# Shaping a minibinder to a CENP-V/GFA domain

The chemical problem at this site is to cover exposed hydrophobic side chains on a set of strands while accommodating the acidic and basic loops around them. The target is a CENP-V/GFA domain-containing protein from Dothideomycetidae, possibly one domain of it, and the binder is a helical miniprotein of 68 residues. Every structure and outcome here is computed rather than measured.

Target sequence: MAKGSCNCGEYKHEYSGEPVAVAICHCIPCIKTAGQNGSLNTLVKTDNLRPDSIPSTHTLRRESGKNVTYDICNTCGTIMTVRAEAMEGLTVFKTGTLDDPAEVEKHNKPVQEIFTRNRPSWCDAFPGCEQEEGQ

Starting binder: PSPVVDRFLRRVRRAAGRGPPRLIALLFAALRNPDEFVRQLNGEEVNPEDVDRIIEIAQEILRRILNQ

Each trial mutates the template, meaning the best binder so far, and is judged against it.

## 1. Positions 21 and 22

Arginine goes in place of Pro21 and alanine in place of Arg22, both in helix 2. The proline backbone hydrogen-bonds to target Gln112, while Arg22 touches target Glu130 and forms a salt bridge with Glu132. When this pair is modeled, the complex is stabilized, and both mutations enter the template. Arg21 keeps the backbone bond and adds packing against target Val111, which may outweigh the lost salt bridge.

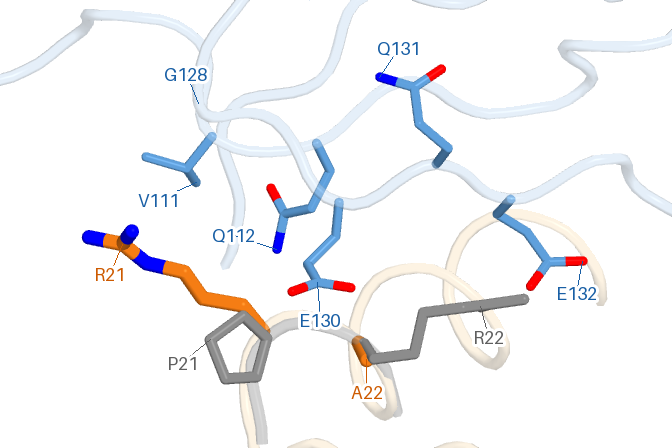
Arginine for Pro21 and alanine for Arg22, old side chains gray and new ones orange, with target Val111, Gln112, Glu130 and Glu132 in blue. Dashes in these pictures mark polar contacts in a single prediction; a bond that most other predictions lack is treated as absent in the text.

## 2. Positions 22 and 28

Threonine goes in place of Ala22, which touches target Glu130, and valine in place of Phe28, which lies against target Ala21, Ala23, Leu43, Met87, Val92 and Ile114. The substitutions sharply reduce predicted affinity. Thr22 keeps its contact, but Val28 reaches only Leu43 and Met87, probably leaving the hydrophobic patch underfilled.

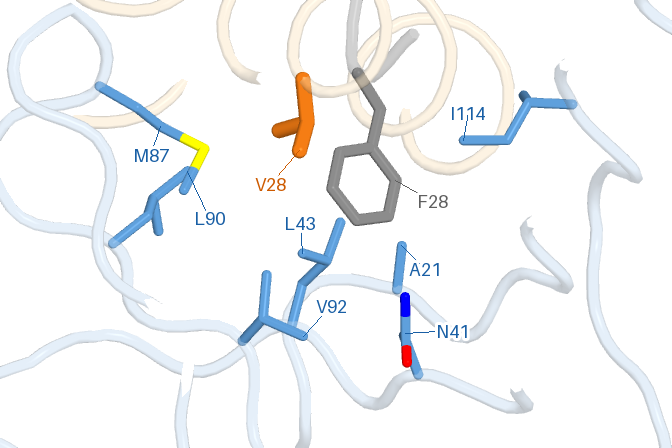
Valine for Phe28, with target Ala21, Leu43, Met87, Val92 and Ile114.

## 3. Positions 32 and 55

Methionine goes in place of Arg32, which sits near the like charges of target Arg62 and Lys94, and valine in place of Ile55, which touches target Lys66. With these mutations, predicted binding improves, and both are carried forward. Met32 packs against target Val82, Met87 and Val92, and its backbone hydrogen-bonds to Arg62. Val55 keeps the old contact, so the likelier source of the gain is trading a repelled charge for a hydrophobic side chain.

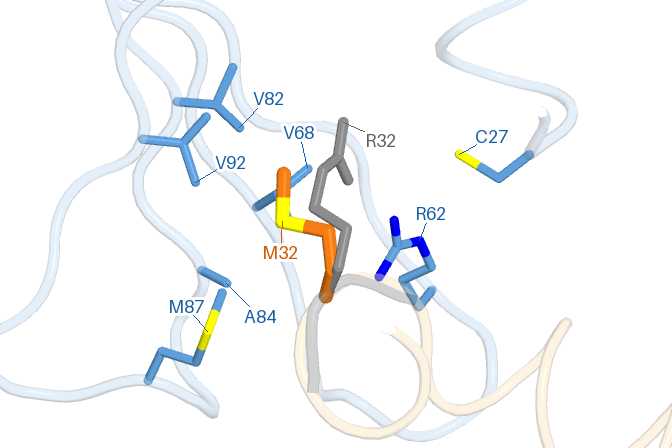
Methionine for Arg32, with target Arg62, Val82, Met87 and Val92.

## 4. Positions 21, 34 and 37

We try leucine in place of Arg21, glutamine in place of Pro34 and tyrosine in place of Phe37. The originals rest against target Val111, Lys66 and Phe115, respectively. This variant is predicted to bind far less strongly than the template. Leu21 preserves its contacts and Gln34 gains hydrogen bonds to target Ser64 and Lys66, but Tyr37 leaves Phe115. Losing that aromatic contact, or proline's rigidity, could be responsible.

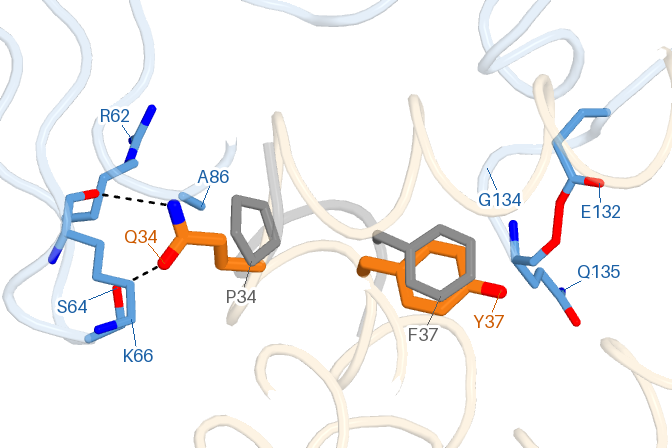
Glutamine for Pro34 and tyrosine for Phe37, with target Ser64, Lys66 and Glu132.

## 5. Positions 35 and 62

Threonine goes in place of Asp35, which hydrogen-bonds to target Ser64 and the Glu63 backbone, and glutamate in place of Leu62, which touches target Leu90. As a result, computed affinity falls steeply. Thr35 only grazes the loop, and Glu62 puts a charge against target Met87 and Leu90. Either could be costly.

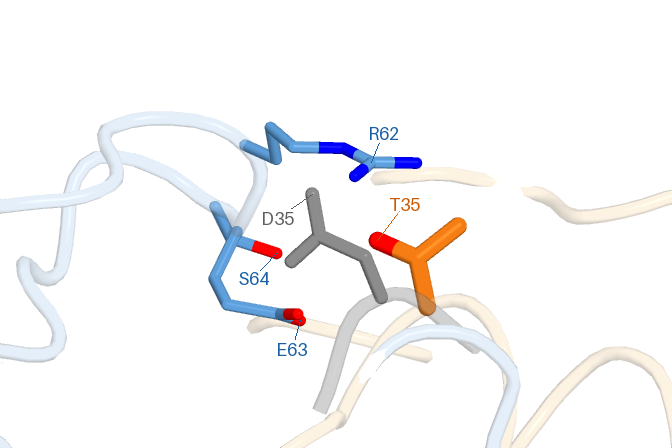
Threonine for Asp35, with target Arg62, Glu63 and Ser64.

## 6. Positions 26 and 40

Aspartate goes in place of both Leu26, which touches target Glu132, and Gln40, which contacts target Arg117 and Gly134 and hydrogen-bonds to Asn118. For predicted binding, the pair is detrimental. Asp40 forms a salt bridge with Arg117 but gives up glutamine's hydrogen bonds, and Asp26 brings negative charge close to Glu132. The new ion pair apparently cannot cover those costs.

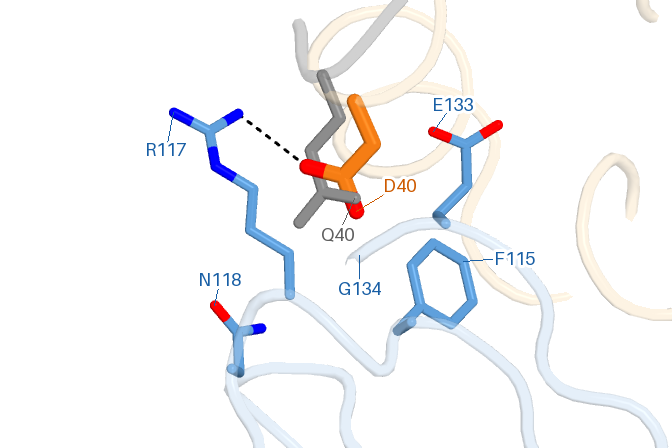
Aspartate for Gln40, with target Arg117, Asn118 and Gly134.

## 7. Positions 21, 24 and 26

We put histidine in place of Arg21, leucine in place of Ile24 and tyrosine in place of Leu26. Arg21 contacts target Val111 and Gln112, Ile24 skims target Val20 and Ala21, and Leu26 touches target Glu132. The modeled complex is greatly destabilized. Leu24 and Tyr26 both gain packing, while His21 loses the backbone bond to Gln112. The contacts hardly explain so large a drop.

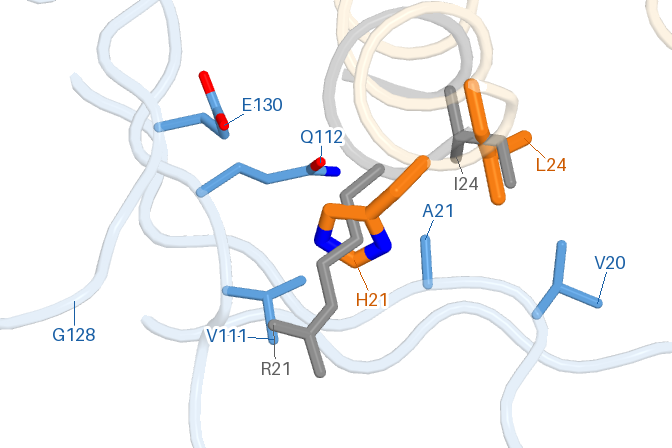
Histidine for Arg21 and leucine for Ile24, with target Val20, Ala21, Val111 and Gln112.

## 8. Positions 31 and 36

Phenylalanine goes in place of Leu31, which lies against target Ala86 and Met87, and leucine in place of Glu36. That glutamate packs against target Cys27, Ile28 and Phe115, and hydrogen-bonds to Asn118 and the Ile28 backbone. These substitutions reduce predicted affinity. Leucine cannot supply those bonds, and although Phe31 keeps its partners, neighboring binder Met32 loses its hydrophobic contacts, perhaps displaced by the ring.

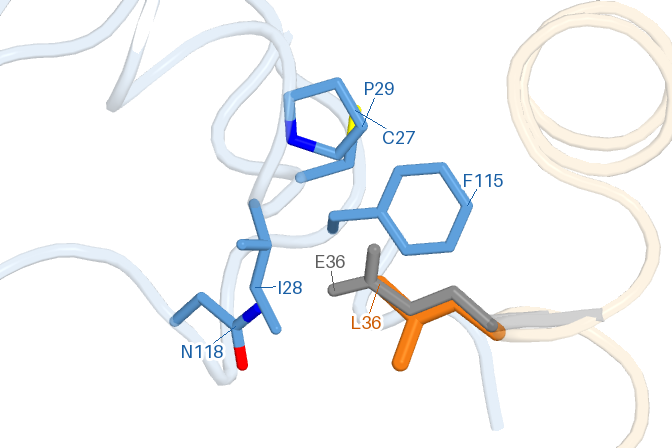
Leucine for Glu36, with target Cys27, Ile28, Phe115 and Asn118.

## 9. Positions 34 and 37

Lysine goes in place of Pro34, beside target Lys66, and leucine in place of Phe37, against target Phe115. With this pair, predicted binding weakens greatly. Lys34 still touches Lys66, now with a like charge, and Leu37 scarcely reaches Phe115. Binder Phe28 and Met32 also shed contacts, suggesting that the disturbance spreads to helix 2.

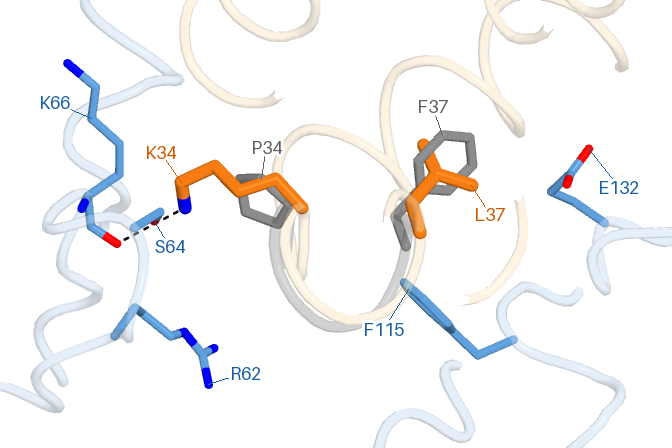
Lysine for Pro34 and leucine for Phe37, with target Lys66 and Phe115.

## 10. Positions 31, 37 and 66

We try valine in place of Leu31, leucine in place of Phe37 and lysine in place of Leu66. Leu31 touches target Ala86 and Met87, Phe37 target Phe115, and Leu66 target Val20 and Leu90. The variant is expected to bind much less strongly than the template. Val31 and Leu37 retain their partners, while the new lysine trades Val20 for target Lys45. Binder Phe28 and Met32 again lose contacts, so looser central packing may contribute.

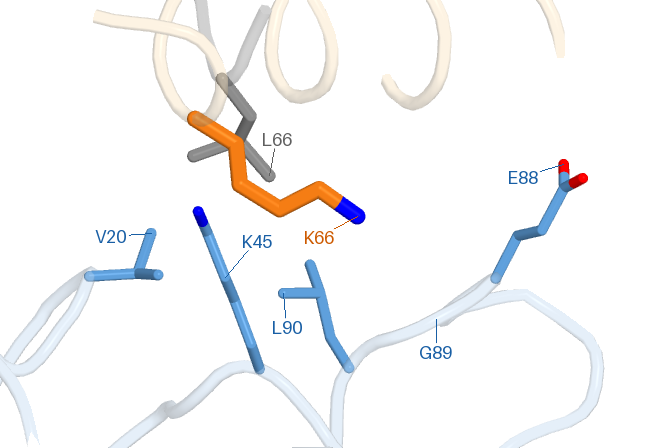
Lysine for Leu66, with target Val20, Lys45 and Leu90.

## 11. Positions 35 and 41

Tyrosine goes in place of Asp35, hydrogen-bonded to target Glu63 and Ser64, and phenylalanine in place of Leu41, whose backbone bonds to that of target Gly134. Computed affinity decreases as a result. Tyr35 merely rests on Ser64, and Phe41 loses the backbone bond. Like threonine, tyrosine fails to reproduce aspartate's hydrogen bonds, suggesting that this loop prefers a short carboxylate.

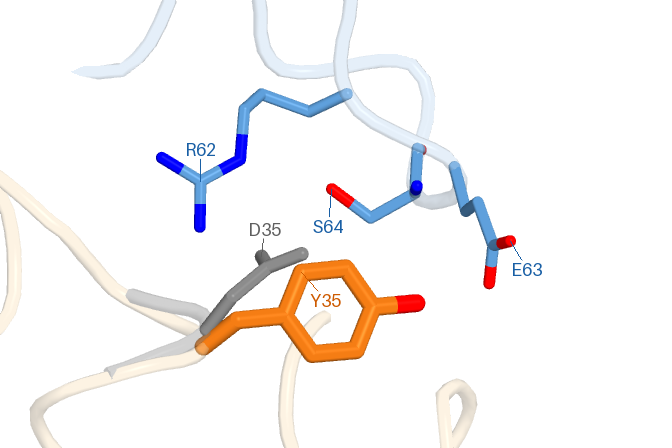
Tyrosine for Asp35, with target Arg62, Glu63 and Ser64.

## 12. Positions 26, 46 and 48

We put valine in place of Leu26, leucine in place of Val46 and valine in place of Pro48. Leu26 touches target Glu132, while the other two have no stable target contact. For predicted binding, the combination is beneficial, and all three join the template. Val26 draws back from Glu132, Leu46 packs against target Glu63 and Val48 against Ser64. Binder Arg39 also gains a salt bridge with Glu63, so fuller coverage of that loop is a plausible reason.

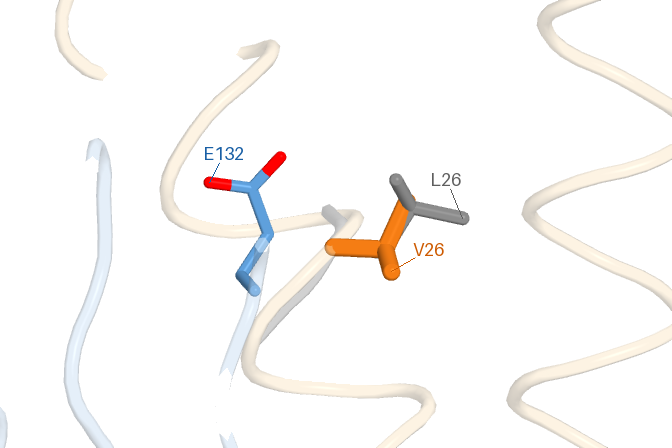
Valine for Leu26, with target Glu132.

## 13. Positions 21 and 24

Lysine goes in place of Arg21, which contacts target Val111 and Gln112, and tyrosine in place of Ile24, which skims target Val20 and Ala21. When these are modeled, the complex is destabilized. Lys21 preserves arginine's contacts and Tyr24 packs against Val20. Binder Ala29 loses touch with target Glu132, but the contacts give no clear explanation.

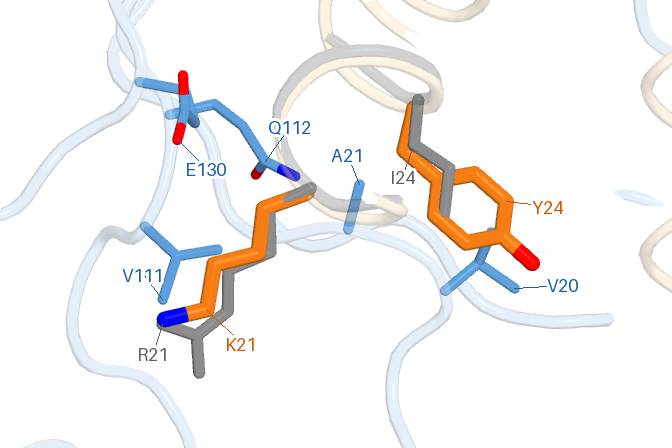
Lysine for Arg21 and tyrosine for Ile24, with target Val20, Ala21, Val111 and Gln112.

## 14. Positions 28 and 31

Tyrosine goes in place of Phe28 and lysine in place of Leu31. Both originals face the hydrophobic patch around target Met87. The substitutions severely reduce predicted affinity. The complex cannot be modeled reliably, so the new contacts are unknown, though burying a hydroxyl and a charge here would probably be expensive.

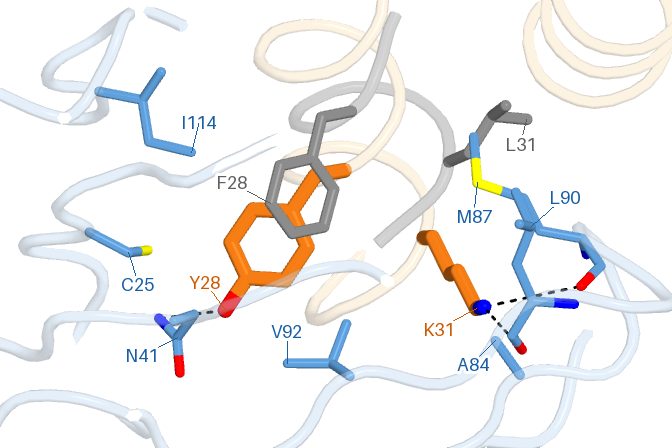
Tyrosine for Phe28 and lysine for Leu31, with target Met87, Leu90, Val92 and Ile114.

## 15. Positions 32 and 44

Isoleucine goes in place of Met32, which packs against target Val82, Met87 and Val92, and glutamine in place of Glu44, which grazes target Arg117. With these mutations, predicted binding holds about steady, and the template stays. Gln44 remains peripheral. Ile32 keeps only Met87 and the backbone bond to target Arg62, suggesting that being nonpolar matters more here than methionine's reach.

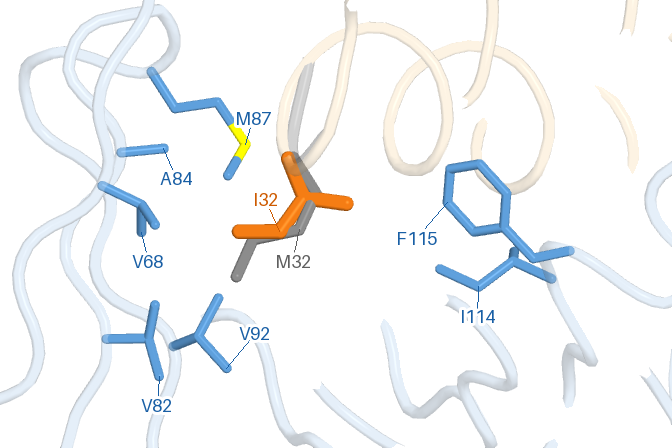
Isoleucine for Met32, with target Val82, Met87 and Val92.

## 16. Positions 34, 52 and 55

We try serine in place of Pro34, glutamate in place of Asp52 and leucine in place of Val55. All three originals contact target Lys66, Asp52 through a salt bridge. This variant is predicted to bind far more weakly than the template. Leu55 keeps its packing, but Ser34 and Glu52 only brush the lysine, so the lost grip on it is a likely cause.

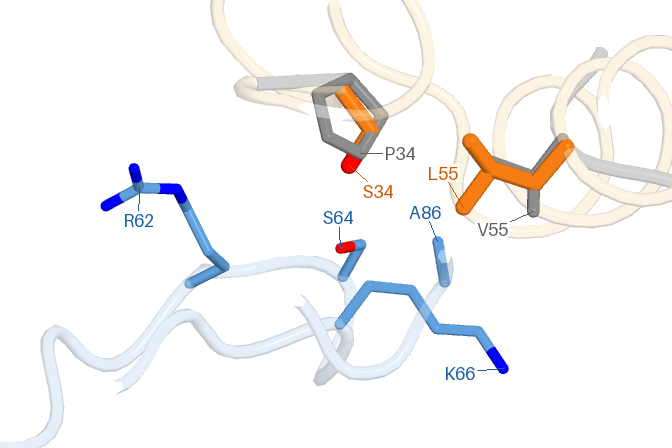
Serine for Pro34 and leucine for Val55, with target Ser64, Lys66 and Ala86.

## 17. Positions 31 and 39

Serine goes in place of Leu31, against target Ala86 and Met87, and glutamine in place of Arg39, paired with target Glu63. As a result, computed affinity drops sharply. Ser31 hardly reaches the target and Gln39 has no lasting contact. Hydrophobic cover and a salt bridge vanish together, and both losses may count.

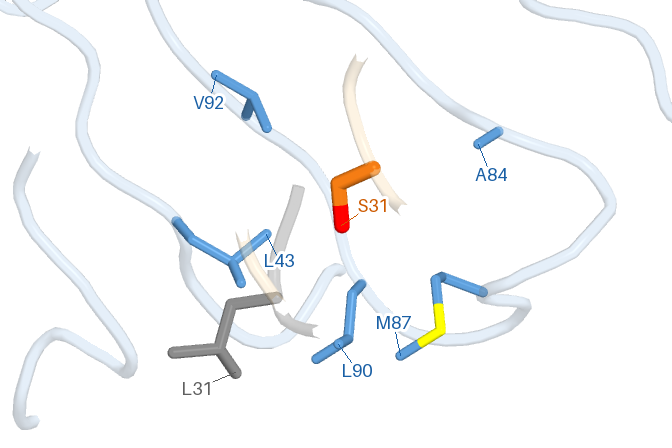
Serine for Leu31, the old binder laid onto the new pose, with target Ala84 and Met87.

## 18. Positions 21 and 29

Lysine goes in place of Arg21, which contacts target Val111 and Gln112, and proline in place of Ala29, which touches target Ile114, Phe115 and Glu132. For modeled binding, the pair is detrimental. Pro29 keeps Ile114 and Phe115, but Lys21 disengages. Since lysine held its contacts in trial 13, proline may be distorting helix 2.

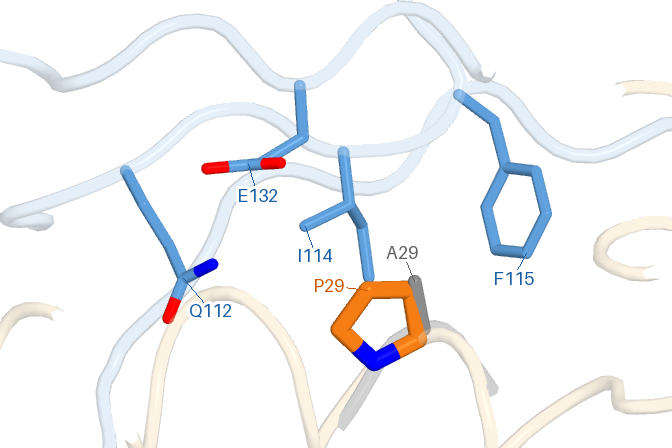
Proline for Ala29, with target Ile114, Phe115 and Glu132.

## 19. Positions 22 and 36

Asparagine goes in place of Ala22, beside target Glu130, and glutamine in place of Glu36, hydrogen-bonded to target Ile28 and Asn118. The modeled complex is destabilized. Asn22 gains a hydrogen bond to Glu130 and Gln36 keeps the one to Ile28, but both Gln36 and binder Gln40 lose their bonds to Asn118. Leucine at 36 also lost that partner, suggesting that the carboxylate matters.

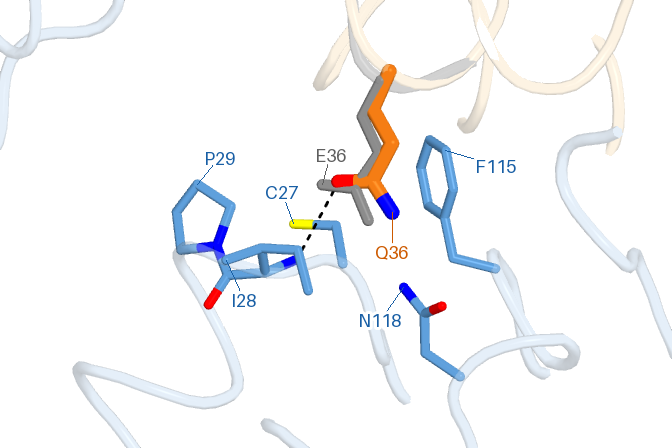
Glutamine for Glu36, with target Cys27, Ile28, Phe115 and Asn118.

## What this target wants from a binder

The best design is the template from trial 12, carrying Arg21, Ala22, Val26, Met32, Leu46, Val48 and Val55. Its modeled interface is confident, and it is predicted to bind far better than the starting binder.

Final binder: PSPVVDRFLRRVRRAAGRGPRALIAVLFAALMNPDEFVRQLNGEELNVEDVDRIVEIAQEILRRILNQ

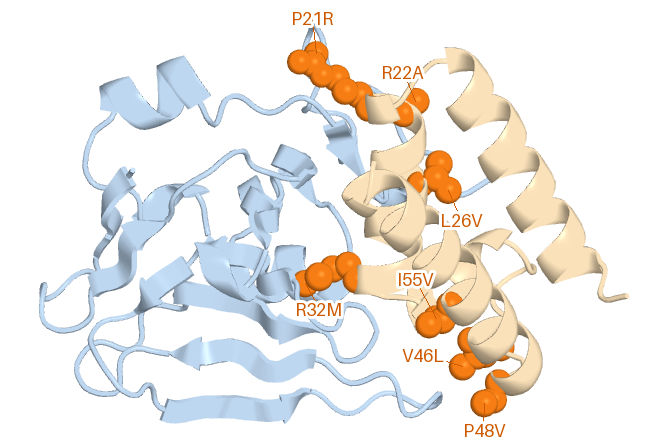
The final complex, target pale blue and binder pale orange, with side chains that differ from the start as orange spheres.

Because mutations always came in groups, individual preferences are inferences. The predictions favor a hydrophobic center on helix 2, with Phe28, Leu31 and methionine or isoleucine at 32 covering the patch around target Met87. Binder Phe37 against target Phe115, and Leu62 and Leu66 against target Leu90, extend that surface.

Around it, they favor precisely fitted side chains: Asp35 for the loop at target Ser64, Glu36 and Gln40 for target Asn118, Arg39 for target Glu63, and Pro34 and Asp52 for target Lys66. Arg21 suits the edge by target Val111, and aliphatic residues at 46 and 48 appear to help cover target Glu63 and Ser64.

They disfavor small or polar residues in the hydrophobic center, like charges at close range, proline in the middle of helix 2, and trading established hydrogen bonds for extra bulk.